Mutating a nanobody against a CRM domain protein

The target was a CRM domain-containing protein from Bacilli, possibly a single domain of it: MLTGKQKHYLRGLAQTTKPLFQLGKNGLSEAYFEQIEEAIEKRELIKINLLQTTEVTVDELANFLKQHDNRIEIAQKIGRTLVIYKASRKEKYQKISTIVTKLGR

The site comprised a largely polar helix, its flanking loops, a neighbouring strand and basic residues near the N-terminus.

The starting binder was a 122-residue nanobody: QVQLQESGGGLVQAGGSLRLSCAVSGSTSGVAAYGWYRQAPGKQREFVASITSRGRTFYRDSVKGRFTISRDNAKNTVYLQMNSLKPEDTAVYYCNALVQSAEDSDTYPFYWGQGTQVTVSS

Folding the sequences together gives this model.
Amino acid sequence: MLTGKQKHYLRGLAQTTKPLFQLGKNGLSEAYFEQIEEAIEKRELIKINLLQTTEVTVDELANFLKQHDNRIEIAQKIGRTLVIYKASRKEKYQKISTIVTKLGR
Amino acid sequence: QVQLQESGGGLVQAGGSLRLSCAVSGSTSGVAAYGWYRQAPGKQREFVASITSRGRTFYRDSVKGRFTISRDNAKNTVYLQMNSLKPEDTAVYYCNALVQSAEDSDTYPFYWGQGTQVTVSS
């Protein structure tokens, strides 16, 4: 669970983060989740845009991701954009999480 | 807070059917989705199916077309209809509720039932 300070930091980073994924008419699937999981392991923070062609809501996307990986945290929900955070398990990718962990102390 | 109790597990032959029930009690305020998960011995707990508060469903690929999640709000019960069962479906099945926190809309704590055993013999 992210604290207010941790969210504030992540939301600041997200302002300059380009959307890495889109969600369109093909919807949610295990293949979609696997692509997100692979990316967030390396990047720790990613932005997803929901295209107008999807019926999935931002909340439903957040629910789906949490249900497949409880370690994924929601940093921000704005309109049709979702920002998610996950601390990498590999030390070489632990850049954002190093700061986030210190902010939770 | 929400409380969950599974029932309907048992021993069944391959190709058979079972219907799992999840009795929902306590406060359901903030429930965003209900789900079914399963855990086989020596394996990690894995997602099976979910149904959102809007009624949107999601399924693990290996169960699509065979399993159906549904909800009966009048009975406060979530169901998992399991058809065409295979030995690889053998696991403890858990009902789960994903609840959106009233204090922080970005936080989604999970609540779990105790589980019910499903065993599919060949």
């Amino acid at each position: 669970m992210l604290t207010g300070k941790q969210k504030h930091y992540l939301r600041g980073l997200a302002q300059t983060t380009k959307p890495l994924f889109q969600l369109g008419k093909n919807g949610l699937s295990e293949a979609y989740f696997e692509q997100i999981e692979e990316a967030i392991e390396k990047r720790e923070l990613i932005k997803i845009n929901l295209l107008q062609t999807t019926e999935v809501t931002v909340d439903e996307l957040a629910n789906f991701l949490k249900q497949h990986d409880n370690r994924i945290e929601i940093a921000q929900k704005i309109g049709r954009t979702l920002v998610i955070y996950k601390a990498s398990r590999k030390e070489k990718y632990q850049k954002i999480s190093t700061i986030v962990t210190k902010l939770g102390r | 807070q929400v409380q969950l109790q599974e029932s309907g597990g048992g021993l069944v032959q391959a190709g058979g059917s079972l219907r799992l029930s999840c009795a929902v009690s306590g406060s359901t305020s903030g429930v965003a989705a209900y789900g079914w998960y399963r855990q086989a011995p020596g394996k990690q707990r894995e997602f099976v199916a979910s149904i959102t508060s809007r009624g949107r469903t999601f399924y693990r690929d290996s169960v699509k077309g065979r399993f159906t999640i549904s909800r009966d709000n009048a009975k406060n019960t979530v169901y998992l209809q399991m058809n065409s069962l295979k030995p690889e479906d053998t696991a403890v099945y858990y009902c789960n509720a994903l609840v959106q926190s009233a204090e922080d809309s970005d936080t989604y704590p999970f609540y779990w039932g105790q589980g019910t055993q499903v065993t599919v013999s060949s």

Numbering ran sequentially along each chain rather than by an antibody scheme. All structures and binding effects, however plausible, were computed predictions and not measurements. Each step mutated the parent sequence, meaning the best design up to that point.

Step 1. The mutation p.Phe110Tyr added a hydroxyl to a CDR3 ring lying against target Lys66, Gln67 and Asn70. The variant seemed, in prediction, to bind less strongly than the parent sequence. Tyr110 hydrogen-bonded to the backbone of target Lys66 and Gln67 but lost packing against Gln67, so the bonds perhaps did not repay the cost of desolvating the hydroxyl.

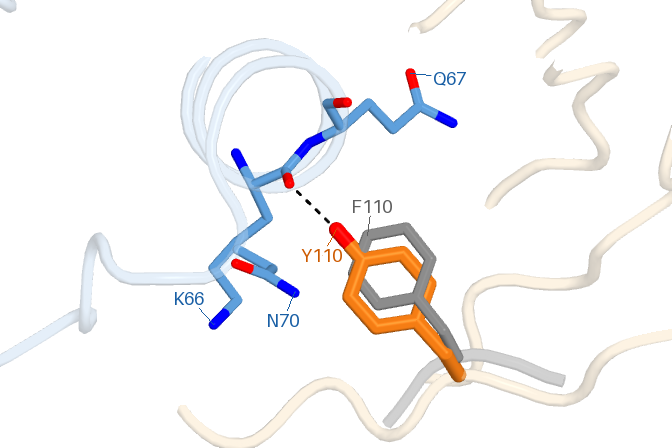
p.Phe110Tyr, with the old side chain gray, the new one orange, and target Lys66, Gln67 and Asn70 blue. In every panel, a dashed line is a polar contact in that particular model; the text follows the consensus of the predictions, so the two can differ.

Step 2. In CDR2, p.Ser50Thr enlarged a serine hydrogen-bonded to target Gln67. For predicted binding, this was highly detrimental. Thr50 kept the bond, but binder Thr52 lost its bond to target Glu60, suggesting that the extra methyl shifted the fit.

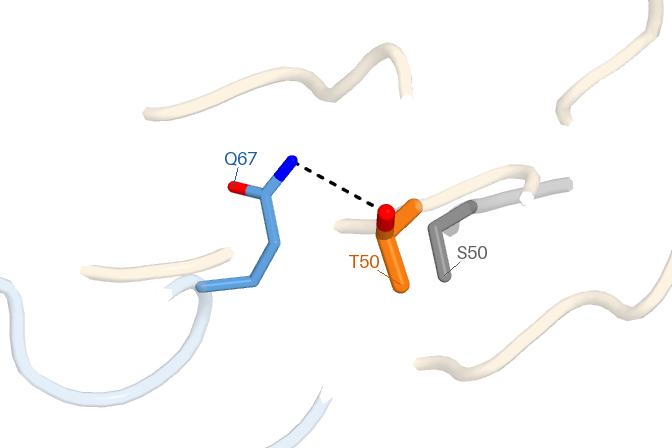
p.Ser50Thr beside target Gln67.

Step 3. In CDR3, p.Tyr108Asn removed a tyrosine that hydrogen-bonded to target Asp59 and Lys77 and rested on Ile74. Modelled binding deteriorated sharply. No reliable pose emerged; asparagine was probably too short to span these partners.

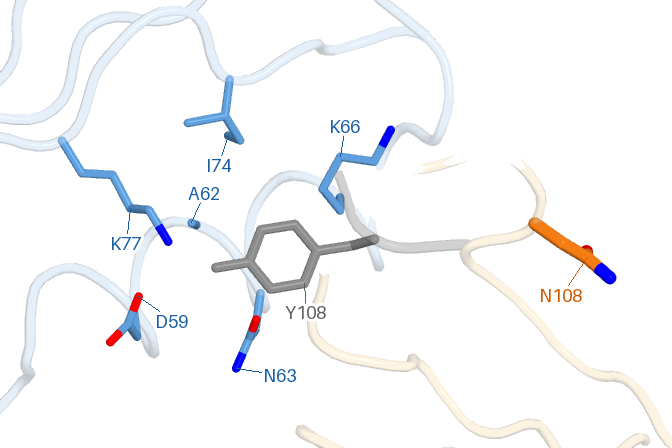
p.Tyr108Asn laid onto the earlier pose, with target Asp59, Ile74 and Lys77.

Step 4. The mutation p.Asp104Arg reversed a CDR3 charge paired with target Lys7. Predicted binding suffered badly. The binder could not be placed confidently, and repulsion from the lysine was a plausible cause.

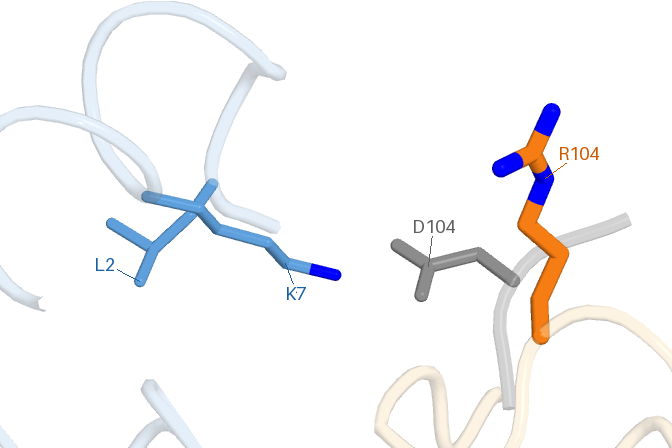
p.Asp104Arg with target Leu2 and Lys7.

Step 5. In CDR1, p.Tyr34Lys replaced a ring that only grazed target Gln67. As a result, computed affinity fell steeply. Lys34 was equally peripheral, but binder Ser50, Thr52 and Arg56 lost hydrogen bonds to the target, so the ring may have supported CDR2.

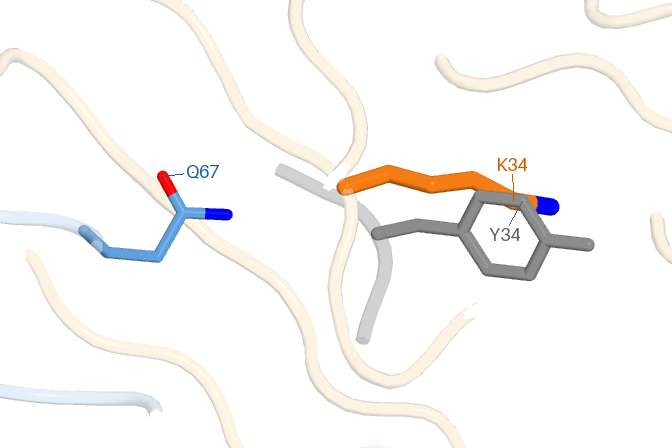
p.Tyr34Lys near target Gln67.

Step 6. The mutation p.Arg56Leu removed a CDR2 arginine that formed salt bridges with target Glu55 and Glu60, bonded to the Glu55 backbone and touched Val56. The variant was predicted to bind more strongly and became the parent sequence. Leu56 only brushed target Val56 and Glu60, while binder Arg54 took over the backbone bond. Two nearby arginines may have been competing for one acidic patch.

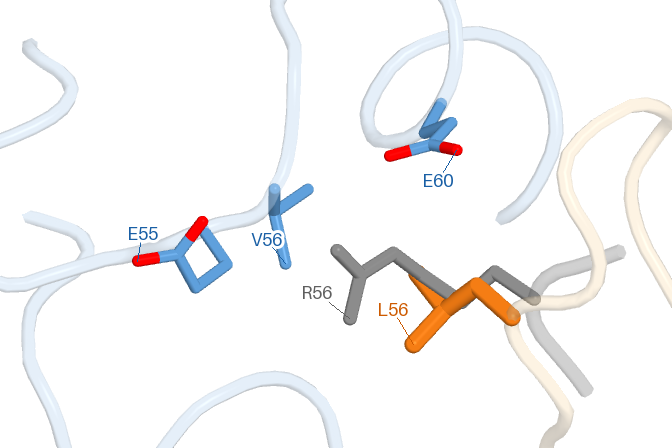
p.Arg56Leu with target Glu55, Val56 and Glu60.

Step 7. In CDR2, p.Thr52Val replaced a hydroxyl bonded to target Glu60 with a methyl. The change was detrimental to modelled binding. Val52 scarcely reached the glutamate; since the two side chains are similar in shape, the missing hydrogen bond was the likely cost.

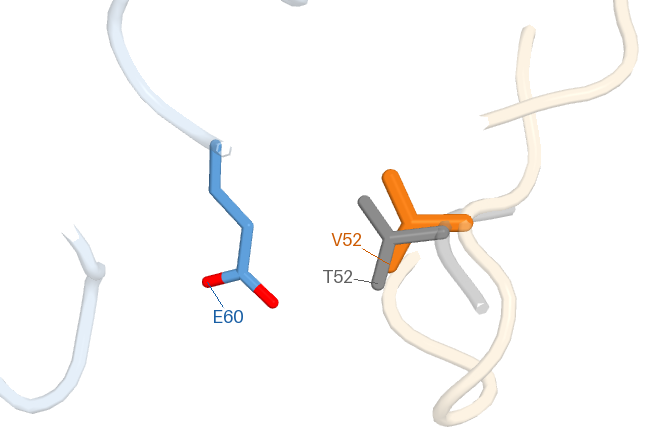
p.Thr52Val beside target Glu60.

Step 8. The mutation p.Asp104Thr neutralized the aspartate paired with target Lys7. Binding was expected to deteriorate greatly. Thr104 made no lasting contact, and binder Asp106 lost a salt bridge to target Lys77, suggesting that the charge had helped anchor the loop.

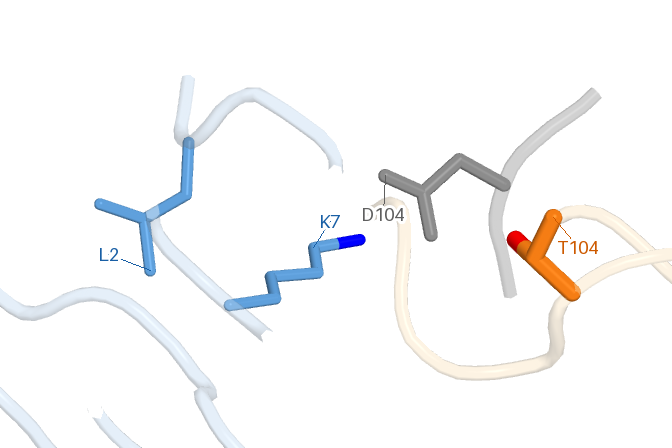
p.Asp104Thr with target Leu2 and Lys7.

Step 9. In CDR3, p.Gln100Trp enlarged a residue in marginal contact with target Asp59 and Lys77. Computed binding suffered severely. There was no dependable pose, though the indole may simply have lacked room.

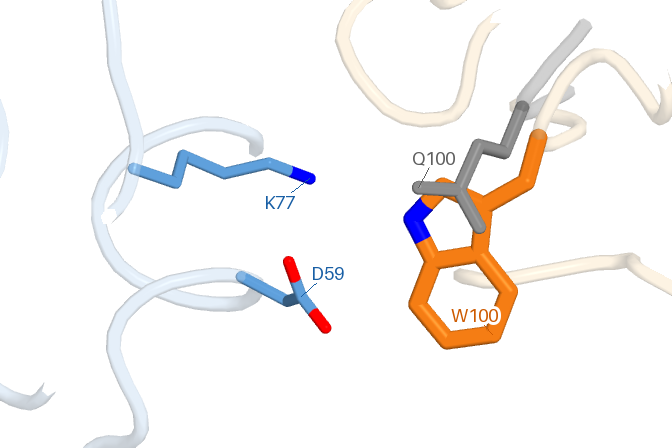
p.Gln100Trp with target Asp59 and Lys77.

Step 10. The mutation p.Tyr108Trp enlarged the ring that bonded to target Asp59 and Lys77 and lay against Ala62 and Ile74. Predicted affinity decreased sharply as a result. The pose was uncertain, as with asparagine, suggesting that this position needed both the size and the hydroxyl of tyrosine.

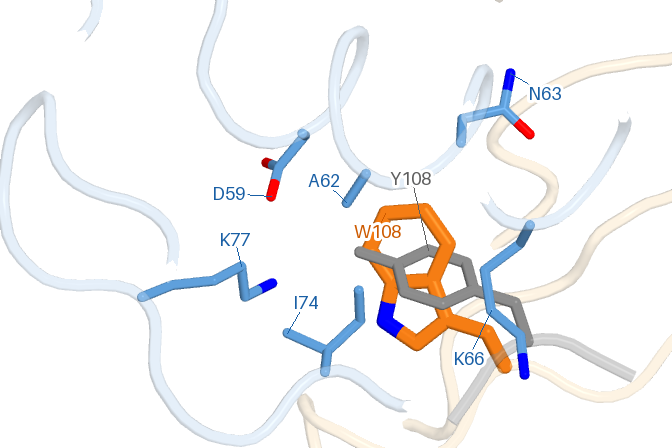
p.Tyr108Trp with target Asp59, Ala62, Ile74 and Lys77.

Step 11. In CDR3, p.Leu98Glu put a charge where leucine lay against target Asn63 and Gln67. The variant seemed, as modelled, to bind far less strongly than the parent sequence. No trustworthy pose was found; burying a carboxylate against the helix was probably costly.

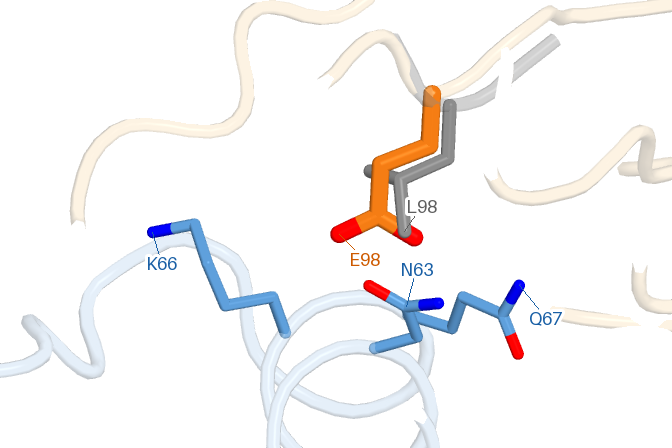
p.Leu98Glu with target Asn63, Lys66 and Gln67.

Step 12. Together, p.Ser50Leu, p.Thr52Glu and p.Asp104Ser replaced the polar partners of target Gln67, Glu60 and Lys7, respectively. The combination was highly detrimental to predicted binding. The pose was unresolved and blame could not be apportioned, although each mutation plausibly disrupted a pairing.

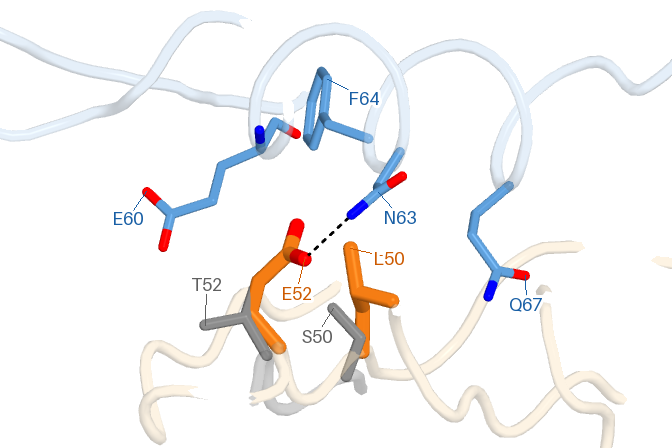
p.Ser50Leu and p.Thr52Glu with target Glu60, Asn63, Phe64 and Gln67.

Step 13. In CDR2, p.Arg54Lys exchanged the arginine that paired with target Glu60 and bonded to the Glu55 backbone. Modelled binding deteriorated greatly. Lys54 kept the salt bridge but not the backbone bond, suggesting that serving both took arginine's broader guanidinium group.

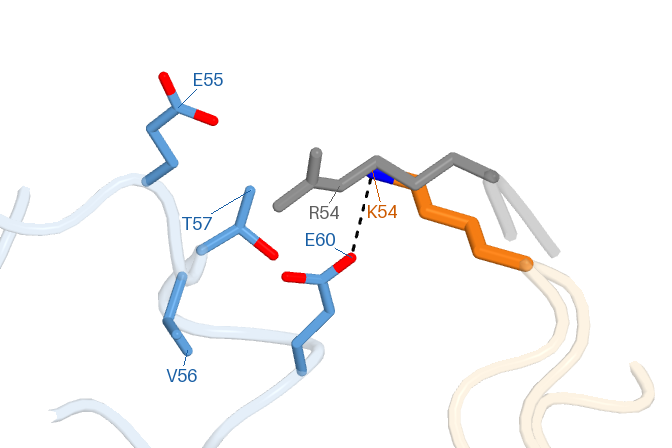
p.Arg54Lys with target Glu55, Thr57 and Glu60.

Step 14. This step combined p.Ala32Ser, p.Thr107Asp and p.Phe110His. The alanine had grazed target Asn63, the threonine had touched Met1, and the phenylalanine had covered Lys66, Gln67 and Asn70. Predicted binding was essentially unaffected, and the parent sequence stayed. Ser32 hydrogen-bonded to target Asn63, and His110 to target Asn70 and the Lys66 backbone. Asp107 paired with target Lys7 while binder Asp104 lost that pairing, and it also approached the like charge of target Glu73. Gains and losses may have cancelled.

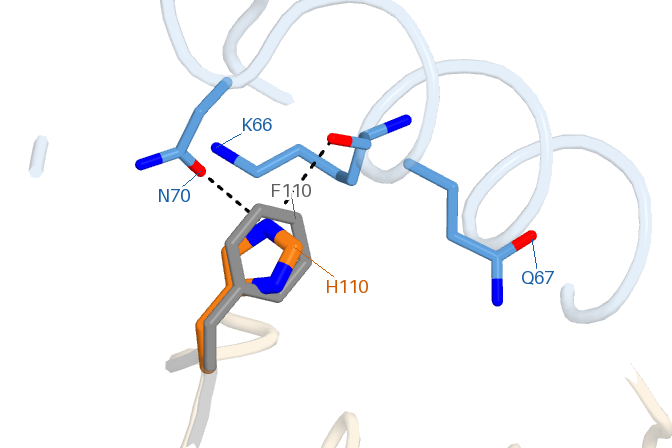
p.Phe110His with target Lys66, Gln67 and Asn70.

Step 15. The mutations p.Ala32Gly, p.Leu98Val and p.Thr107Glu changed residues that lay, respectively, near target Asn63, against Asn63 and Gln67, and against Met1. Computed affinity dropped steeply as a result. Val98 no longer reached target Asn63, Gly32 and Glu107 gained no partners, and binder Asp104 lost its salt bridge. These losses may have mattered, but no mutation was isolated.

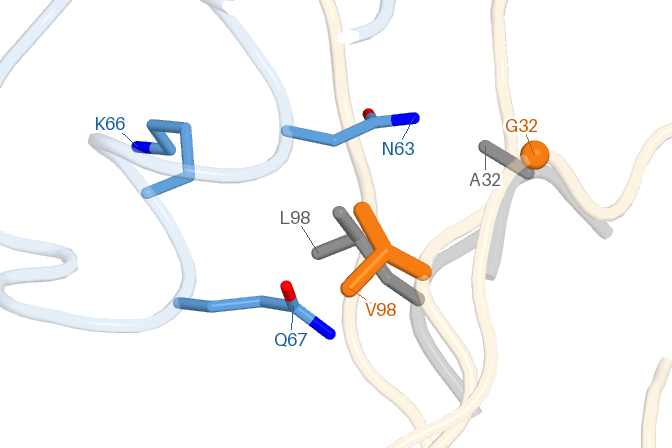
p.Ala32Gly and p.Leu98Val with target Asn63, Lys66 and Gln67.

Step 16. On its own, p.Ala32Ser added a hydroxyl to the CDR1 residue bordering target Asn63. The variant appeared, in prediction, to bind more strongly, and it became the parent sequence. Ser32 hydrogen-bonded to that asparagine, probably satisfying its amide with little added bulk.

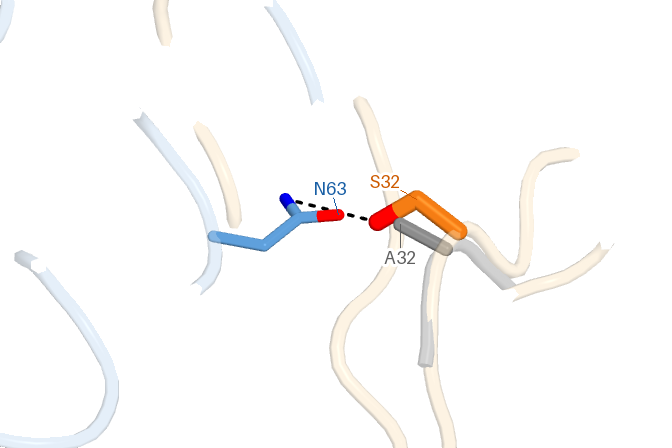
p.Ala32Ser beside target Asn63.

Step 17. The mutations p.Tyr34Asp, p.Phe58Tyr and p.Asp104Arg altered a ring near target Gln67, a ring nestled against target Leu28, Ser29, Phe64 and His68, and a partner of target Lys7. The set was strongly detrimental to modelled binding. Asp34 stayed peripheral, Tyr58 kept only target Leu28 and Phe64, and Arg104 found no stable partner. Step 4 suggested that the charge reversal could have sufficed, leaving the other effects unknown.

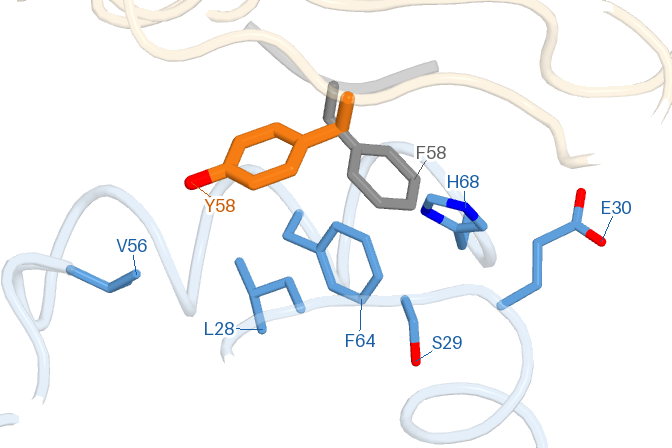
p.Phe58Tyr with target Leu28, Ser29, Phe64 and His68.

Step 18. The mutation p.Arg54Lys, now alongside binder Ser32, again replaced the arginine linking target Glu60 and the Glu55 backbone. Binding was predicted to deteriorate sharply. Lys54 held neither interaction, and binder Thr52 also lost target Glu60, further suggesting that charge alone was insufficient.

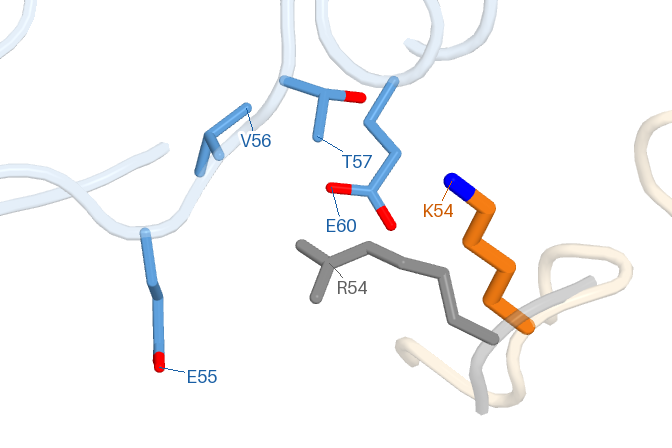
p.Arg54Lys near target Glu55, Val56, Thr57 and Glu60.

Step 19. This step combined p.Thr52Ser, p.Asp106Thr and p.Phe110His. The threonine had bonded to target Glu60, the aspartate had paired with target Lys7 and Arg11 and touched Ile74, and the phenylalanine had covered target Lys66, Gln67 and Asn70. Computed binding improved, and all three mutations were kept. Ser52 preserved its hydrogen bond. Thr106 traded salt bridges for a hydrogen bond to target Lys7 and packing along Ile74, Gln76 and Lys77, while His110 bonded to target Asn70 and the Lys66 backbone. A closer fit to the strand and helix end may have helped, but no single mutation could be credited.

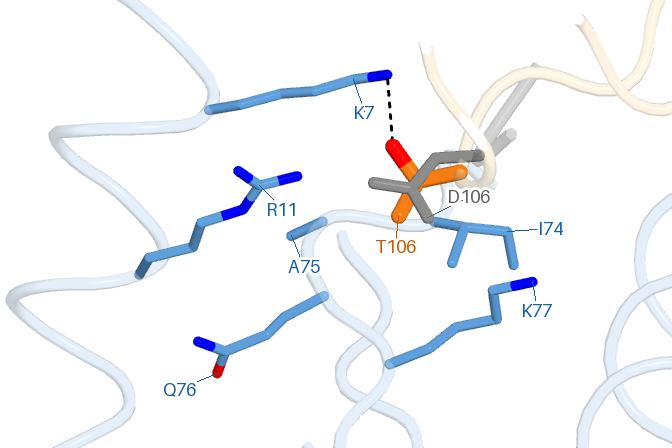
p.Asp106Thr with target Lys7, Arg11, Ile74, Gln76 and Lys77.

The best design overall carried p.Ala32Ser, p.Thr52Ser, p.Arg56Leu, p.Asp106Thr and p.Phe110His. It had a confidently modelled interface and was predicted to bind far better than the start.

Final sequence: QVQLQESGGGLVQAGGSLRLSCAVSGSTSGVSAYGWYRQAPGKQREFVASISSRGLTFYRDSVKGRFTISRDNAKNTVYLQMNSLKPEDTAVYYCNALVQSAEDSTTYPHYWGQGTQVTVSS

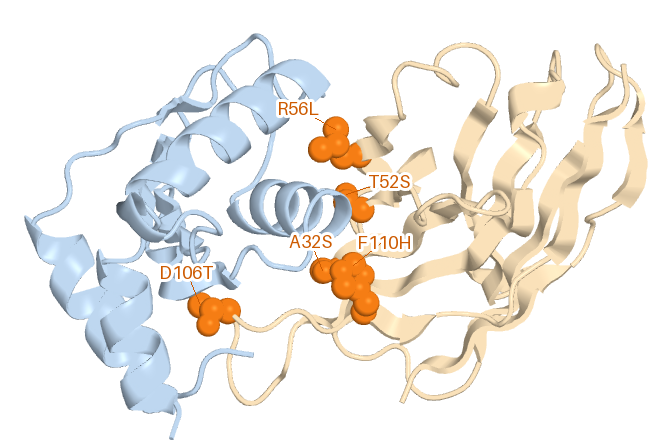
The final complex, with the target pale blue, the binder pale orange and the side chains that differ from the start as orange spheres.

The predictions favored small hydroxyl side chains at binder positions 32, 50 and 52, facing target Asn63, Gln67 and Glu60 along the helix. They also favored arginine at 54 for the acidic patch, leucine over a second arginine at 56, leucine at 98 against the helix, aspartate at 104 for target Lys7, and tyrosine at 108 between target Asp59 and Lys77. Binder Tyr37, Phe47 and Phe58 supplied aromatic packing but were never varied singly, and Thr106 and His110 were favored only in combination.

The predictions argued against extra bulk at binder positions 50, 100 and 108, charge at 34 or 98, and loss of the hydroxyl at 52 or the acid at 104. Even conservative swaps, such as lysine at 54 or tyrosine at 110, were disfavored, suggesting that the geometry of each contact mattered as much as its chemical class.